Editing a nanobody against a DUF448 domain-containing protein

The surface that the nanobody covered consisted of one helix, a neighbouring helical patch and the adjoining loops. It belonged to a DUF448 domain-containing protein from Actinomycetota, of which the sequence here may be a single domain. All structures and binding outcomes below were computed, and none was measured.

Target: MTPLRTCVVCRASKPSGELVRVGYDAGRSWYLGTGNGRGAWWCQTGECRRDVPTGRLVRALRRPISLADGEAIASLLQGEQLDSSGVVRD

Starting nanobody: QVQLVESGGGLVQAGGSLTLSCVASGRTSSLYRMGWFRQAPGKEREFVAAIGLHSGIKNYADSVKGRFTISRDDAKNTVYLQMNSLKPEETAVYYCAASSSPFAFRGAEEYDYWGQGTQVTVSS

Backbone model:
Amino acid sequence: MTPLRTCVVCRASKPSGELVRVGYDAGRSWYLGTGNGRGAWWCQTGECRRDVPTGRLVRALRRPISLADGEAIASLLQGEQLDSSGVVRD
Amino acid sequence: QVQLVESGGGLVQAGGSLTLSCVASGRTSSLYRMGWFRQAPGKEREFVAAIGLHSGIKNYADSVKGRFTISRDDAKNTVYLQMNSLKPEETAVYYCAASSSPFAFRGAEEYDYWGQGTQVTVSS
Repeated sequence: MTPLRTCVVCRASKPSGELVRVGYDAGRSWYLGTGNGRGAWWCQTGECRRDVPTGRLVRALRRPISLADGEAIASLLQGEQLDSSGVVRD
Repeated sequence: QVQLVESGGGLVQAGGSLTLSCVASGRTSSLYRMGWFRQAPGKEREFVAAIGLHSGIKNYADSVKGRFTISRDDAKNTVYLQMNSLKPEETAVYYCAASSSPFAFRGAEEYDYWGQGTQVTVSS
């Protein structure tokens, strides 16, 4: 049985294969897919992937969500690849 | 409103280097992303590079990775494109673009503000 997860935008419960997960890890920063720690889930397709609902993310991830975090999450949801050079402080 | 002014275009020999600048003015505090597009004669405008103004995350078209570097001077509201190892097929008008959406990626339609463009000509 594929576990159900809730989309952070539309609140629909779906099999996890119909959603994408964004996680955070101190060593990796923001990432798509399976990983340790808390994550949040979006519908795999459609308009849900064009929203970063900060209040729900703060609750789901139990961490503050800065403007920089919002940019990183938005990039991941739109299919941008984030390598080690893509998360660089100047 | 936001105004974007490019500079730094010109004529350069193949293999050479050139730095473009884009100065943003007006209501720049609402911007999330700035970047560069280019349009060669008879072609559609294509994505070159972009930078997140809060995260510093940089994105490049595959054709320019390793040769072009986008950067920002936070104090001057200026974004730069350092172009190295230039090829004749990179002759184009280069446009600065900016968006108030963090979801602006590679699509030109996602950018709200545009500069007038600066010509880059790479001779063989």

Residues are numbered sequentially along each chain, without an antibody numbering scheme. At the start, the binder's CDR1 and CDR2 lay against the target helix around Leu67, Ala68 and Glu71, while CDR3 reached along it to Gln78 and across to the stretch from Arg49 to Val52. Each variant was made from the best design so far, the template, and compared with it.

1. With aspartate in place of Gly52 in CDR2, predicted affinity was severely compromised. The glycine had only grazed the target's Glu71, and the variant could not be placed reliably. A new carboxylate there may have been both cramped and repelled by the glutamate. The starting design remained the template.

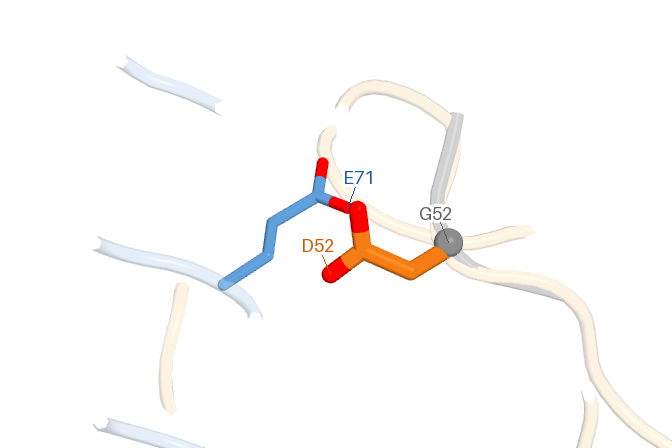
Aspartate in place of Gly52, laid onto the earlier design's pose near target Glu71, with the old side chain gray, the new one orange and target residues blue. The close-ups each come from a single predicted structure, whose polar contacts are dashed; the description keeps to bonds found in a majority of the models.

2. Per the model, tyrosine in place of His54 probably impaired recognition of the target, and it was not kept. Like the histidine, it rested against the target's Leu67, Ala68 and Glu71 and made a backbone hydrogen bond to Glu71. These unchanged contacts did not explain the loss.

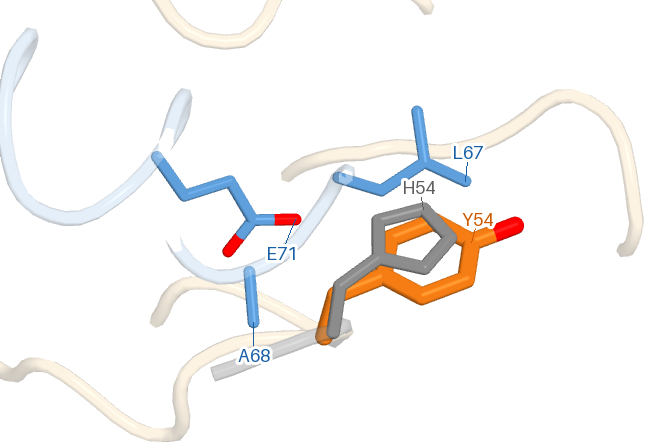
Tyrosine in place of His54, beside target Leu67, Ala68 and Glu71.

3. With aspartate in place of Leu53 and leucine in place of Ile57, the complex was predicted to form less readily. Position 53, formerly in marginal contact with the target's Glu71, gained a backbone hydrogen bond to it. Position 57 held on to target Leu82 but traded Ala72 for Gly86, and the salt bridge from binder Glu110 to target Arg50 disappeared. Neither edit could be blamed separately, and both were dropped.

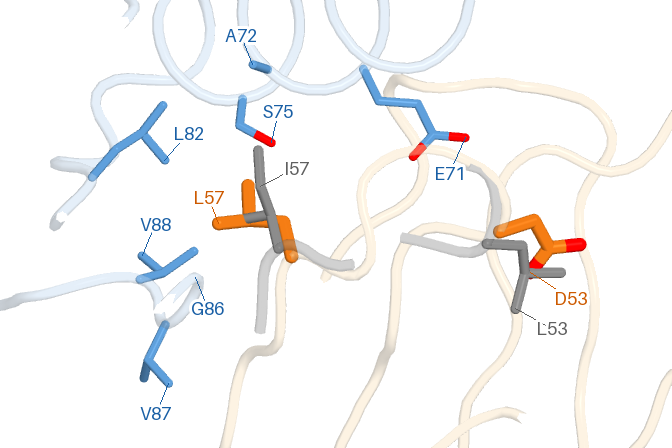
Aspartate in place of Leu53 and leucine in place of Ile57, with target Glu71, Ala72, Leu82 and Gly86.

4. The variant with glycine in place of Ser55 was expected to bind far worse and was discarded. The serine had touched the target's Ala68 and Glu71, hydrogen bonding to the latter through both backbone and side chain. With glycine, no dependable pose emerged. Removing the side chain may have cost packing and made this part of CDR2 too flexible.

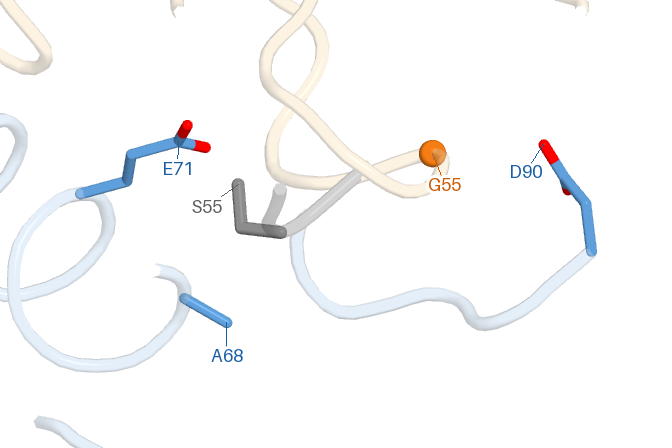
Glycine in place of Ser55, laid onto the earlier design's pose near target Ala68 and Glu71.

5. For lysine in place of His54 together with leucine in place of Phe103, predicted affinity fell sharply. In the template, His54 sat on the target helix, and Phe103 in CDR3 lay among the target's Arg49, Arg50, Asp51, Val52, Ala74 and Gln78. The variant had no trustworthy pose, so either edit, or both, could have been responsible. Neither was retained.

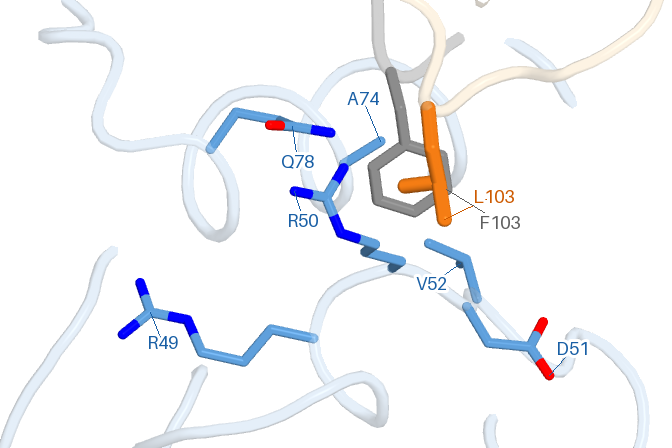
Leucine in place of Phe103, among target Arg49, Arg50, Asp51, Val52, Ala74 and Gln78.

6. According to the model, lysine in place of Ser55 probably left recognition intact. It gave up the serine's side-chain hydrogen bond to target Glu71, kept the backbone bond and extended its packing to Ala72. The binder's Gly56 and Ile57 gained backbone hydrogen bonds to Glu71, and Tyr32 bonded to the backbone of target Leu67, but binder His54 and Pro102 stopped packing against Glu71. Gains and losses apparently cancelled, and the template stood.

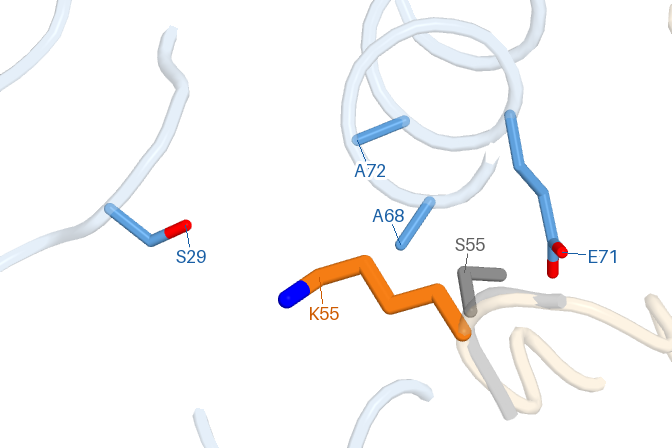
Lysine in place of Ser55, with target Ser29, Ala68, Glu71 and Ala72.

7. With serine in place of Lys58, the modelled complex formed about as readily. The lysine had only brushed the target's Gly86, whereas the serine made a backbone-to-backbone hydrogen bond with Val88. Such a bond needs no particular side chain, and it brought no evident advantage here. Lys58 stayed.

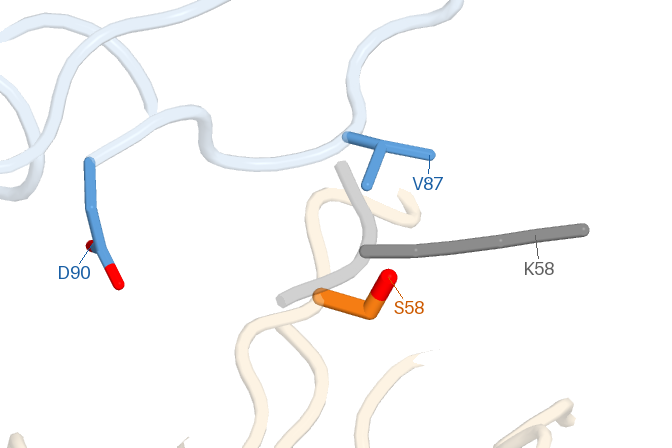
Serine in place of Lys58, near target Val87 and Asp90.

8. The variant with tryptophan in place of Phe105 in CDR3 was predicted to bind about as well. The phenylalanine had leaned on the target's Ser75, Gln78 and Glu80; the tryptophan lay against Glu80 and Val88 and hydrogen bonded to Glu80. Binder Arg33 gained a salt bridge with target Glu71, while binder Ser55 and Ile57 lost touch with Ala68 and Ala72, respectively. This looked like an even exchange, and it was not adopted.

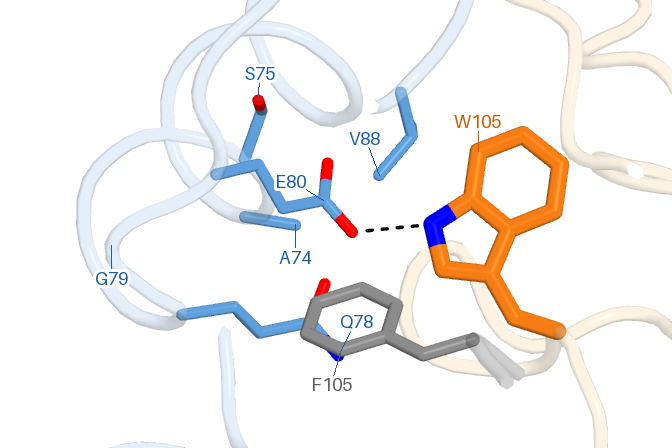
Tryptophan in place of Phe105, with target Ser75, Gln78, Glu80 and Val88.

9. For tyrosine in place of Phe103, computed affinity was compromised. The phenylalanine had fitted between the target's Arg49 to Val52 stretch and the helix at Ala74 and Gln78, but the variant could not be positioned with confidence. Since tyrosine adds only a hydroxyl, the site may have lacked room or a bonding partner for it. Phe103 was retained.

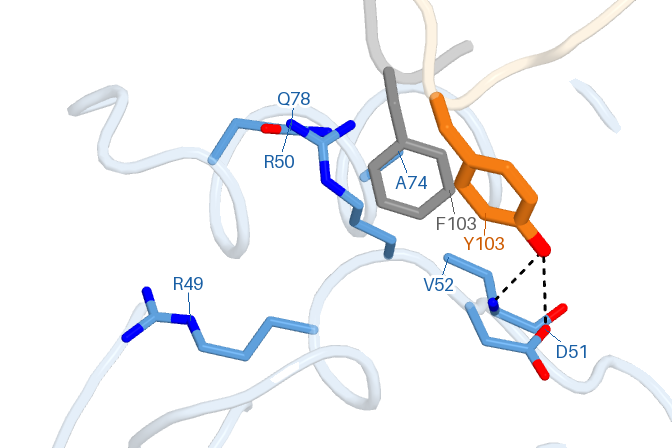
Tyrosine in place of Phe103, among target Arg49, Arg50, Asp51, Val52, Ala74 and Gln78.

10. In the model, threonine in place of Ile57 probably weakened recognition. Isoleucine had spanned the target's Ala72 and Leu82, while threonine touched only Ser75. The smaller, more polar side chain presumably covered that hydrophobic patch poorly, and the edit was set aside.

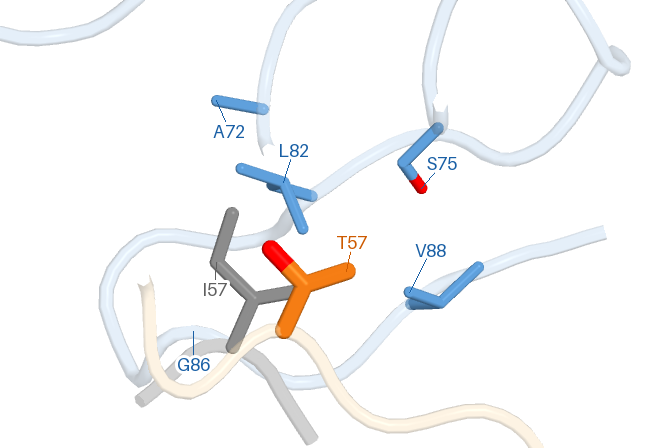
Threonine in place of Ile57, with target Ala72, Ser75 and Leu82.

11. With methionine in place of Tyr32 in CDR1, the complex was predicted to form more readily. Both residues packed against the target's Leu67 and Glu71, so the contacts offered no clear explanation. A flexible, nonpolar chain may simply have settled against the leucine more comfortably than a rigid ring. This variant became the template.

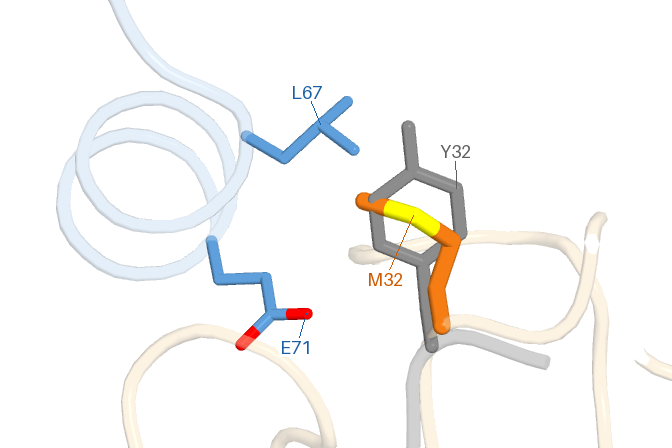
Methionine in place of Tyr32, against target Leu67 and Glu71.

12. The variant with tryptophan in place of Pro102 in CDR3 was expected to bind worse. Proline had touched the target's Glu71 and Ala74; tryptophan spread over Val52, Thr54, Leu67, Gly70 and Glu71. However, binder Met32 lost contact with Glu71, and Phe103 with target Arg49 and Leu77. In this setting the large ring seemed to gain surface at its neighbours' expense, and the template was unchanged.

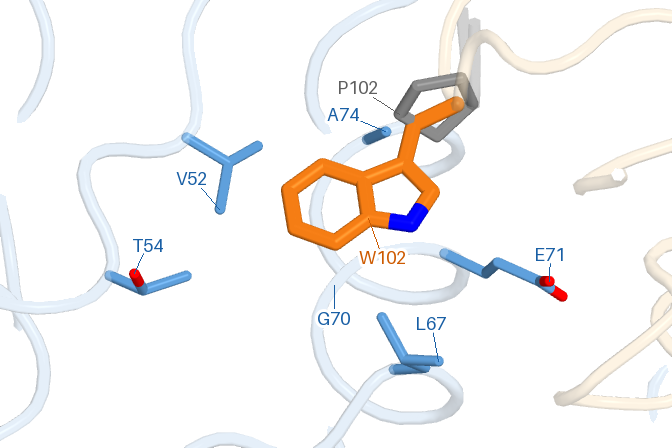
Tryptophan in place of Pro102, with target Val52, Thr54, Leu67, Gly70, Glu71 and Ala74.

13. For tryptophan in place of Pro102 combined with arginine in place of Phe105, predicted affinity improved. The tryptophan covered the same target residues as in the previous variant, plus Ala74. Arginine gave up the phenylalanine's contacts with target Ala74 and Ser75, kept Gln78 and Glu80, and formed a salt bridge with Glu80. Binder Lys58 gained a hydrogen bond to the backbone of target Ser85. Binder Met32, Ser55 and Phe103 lost contact with Glu71, Ala68 and Leu77, respectively, but Phe103 now kept Arg49. Adding arginine thus turned the tryptophan variant's loss into a gain, plausibly through charge pairing, although arginine was never tried alone. Both edits entered the template.

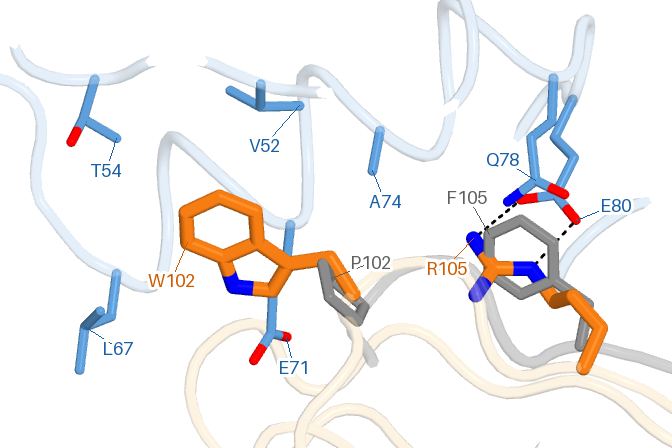
Tryptophan in place of Pro102 and arginine in place of Phe105, with target Val52, Thr54, Leu67, Glu71, Ala74, Gln78 and Glu80.

14. Per the model, arginine in place of Ser55 probably enhanced recognition. It surrendered the serine's side-chain bond to target Glu71 but kept the backbone bond, added packing against Ala68 and Ala72, and hydrogen bonded to Ser29 in a target strand. Binder Gly56 and Ile57 gained backbone bonds to Glu71. Lysine had produced those too without a net benefit, so the reach to Ser29 may have made the difference, though lysine was tried on an earlier template. Arg55 was carried forward.

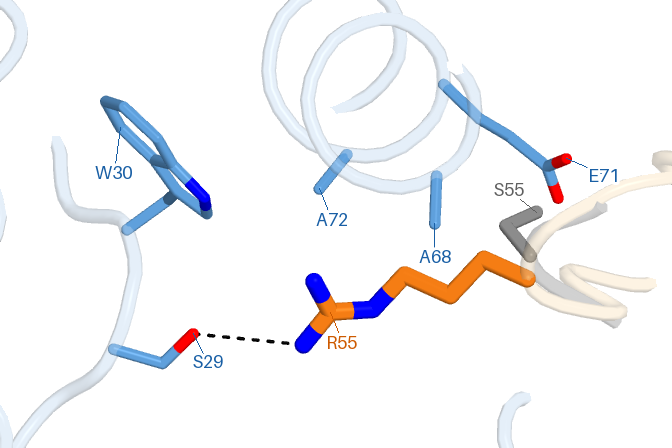
Arginine in place of Ser55, with target Ser29, Trp30, Ala68, Glu71 and Ala72.

15. With tyrosine in place of Arg33 in CDR1 and histidine in place of Asn59 in CDR2, the complex was computed to form about as readily. Position 33 only skimmed the target's Glu71 with either residue. Histidine kept the asparagine's contact with target Val88 but lost its hydrogen bond to Glu80. That bond seemed dispensable, unless one edit offset the other. Neither was taken up.

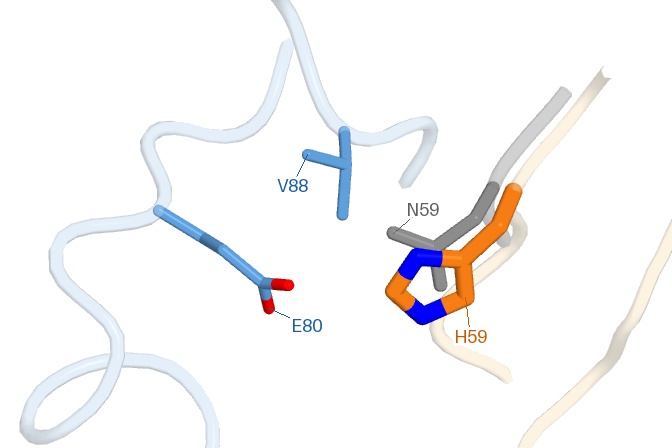
Histidine in place of Asn59, beside target Glu80 and Val88.

16. The variant with alanine in place of Ile57 was predicted to bind far worse and was dropped. Alanine still touched the target's Leu82 but lost both the packing and the backbone bond to Glu71. The hydrogen bonds from binder Arg55 to target Ser29 and from binder Asn59 to target Glu80 also vanished. Together with the threonine result, this suggested that isoleucine's hydrophobic bulk helped seat the surrounding CDR2.

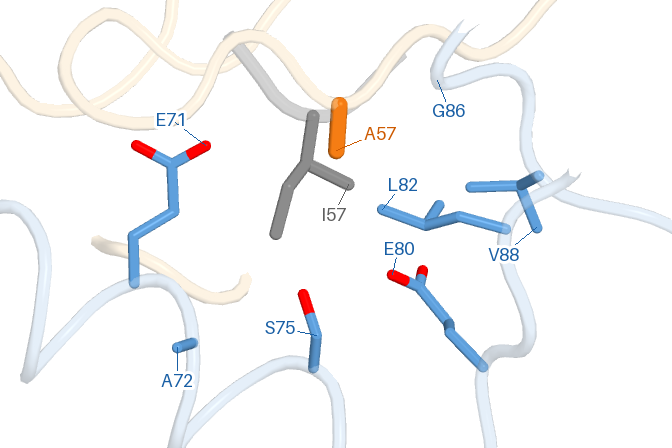
Alanine in place of Ile57, with target Glu71, Ala72, Glu80 and Leu82.

17. For isoleucine in place of His54, predicted affinity was badly compromised, and the template was kept. The position still packed against the target's Leu67 and Ala68 and made its backbone bond to Glu71. The losses lay elsewhere: binder Arg55 released target Ser29, and Trp102 lost its contact with target Thr54 and its hydrogen bond to the Leu67 backbone. As tyrosine had also fared poorly, histidine's particular size and polarity may have mattered more than its immediate contacts showed.

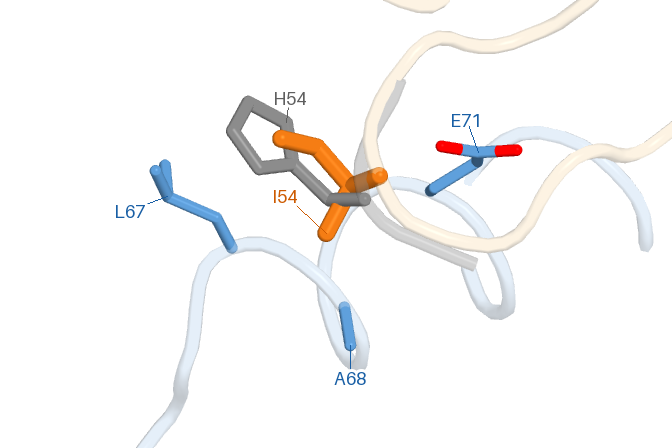
Isoleucine in place of His54, beside target Leu67, Ala68 and Glu71.

The best design overall was variant 14, carrying Met32, Arg55, Trp102 and Arg105. It had a confidently modelled interface and was predicted to bind far better than the starting nanobody.

Final nanobody: QVQLVESGGGLVQAGGSLTLSCVASGRTSSLMRMGWFRQAPGKEREFVAAIGLHRGIKNYADSVKGRFTISRDDAKNTVYLQMNSLKPEETAVYYCAASSSWFARRGAEEYDYWGQGTQVTVSS

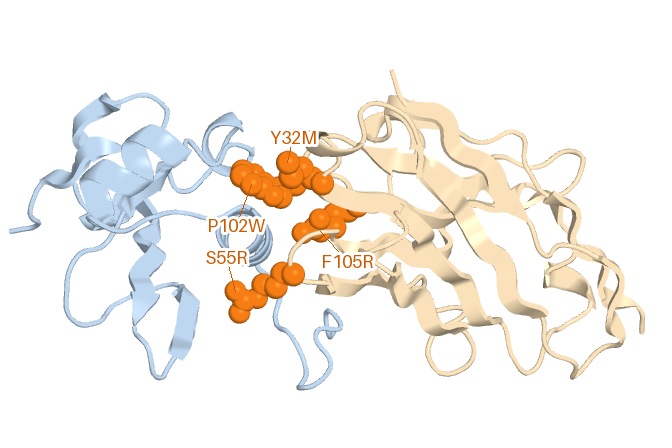
The final complex, with the target pale blue, the binder pale orange and the side chains that differ from the start shown as orange spheres.

The predictions favored a binder that gripped the target's Glu71 with backbone hydrogen bonds from CDR2 positions 54 to 57. Within that loop they favored glycine at 52, histidine at 54, an arginine at 55 able to reach target Ser29, and isoleucine at 57 against target Leu82. In CDR1, methionine at 32 was preferred to tyrosine beside target Leu67. In CDR3, they favored phenylalanine at 103 between target Val52 and the helix, and tryptophan at 102 when accompanied by an arginine at 105 paired with target Glu80. Binder Glu110 also bridged to target Arg50, though it was never edited, and positions 33, 58 and 59 appeared tolerant of the edits tried.

The predictions argued against aspartate at binder position 52, tyrosine or isoleucine at 54, glycine at 55, smaller side chains at 57, a ring hydroxyl at 103, and tryptophan at 102 on its own. Throughout, a new contact was a poor guide unless the fate of the neighbouring contacts was weighed with it.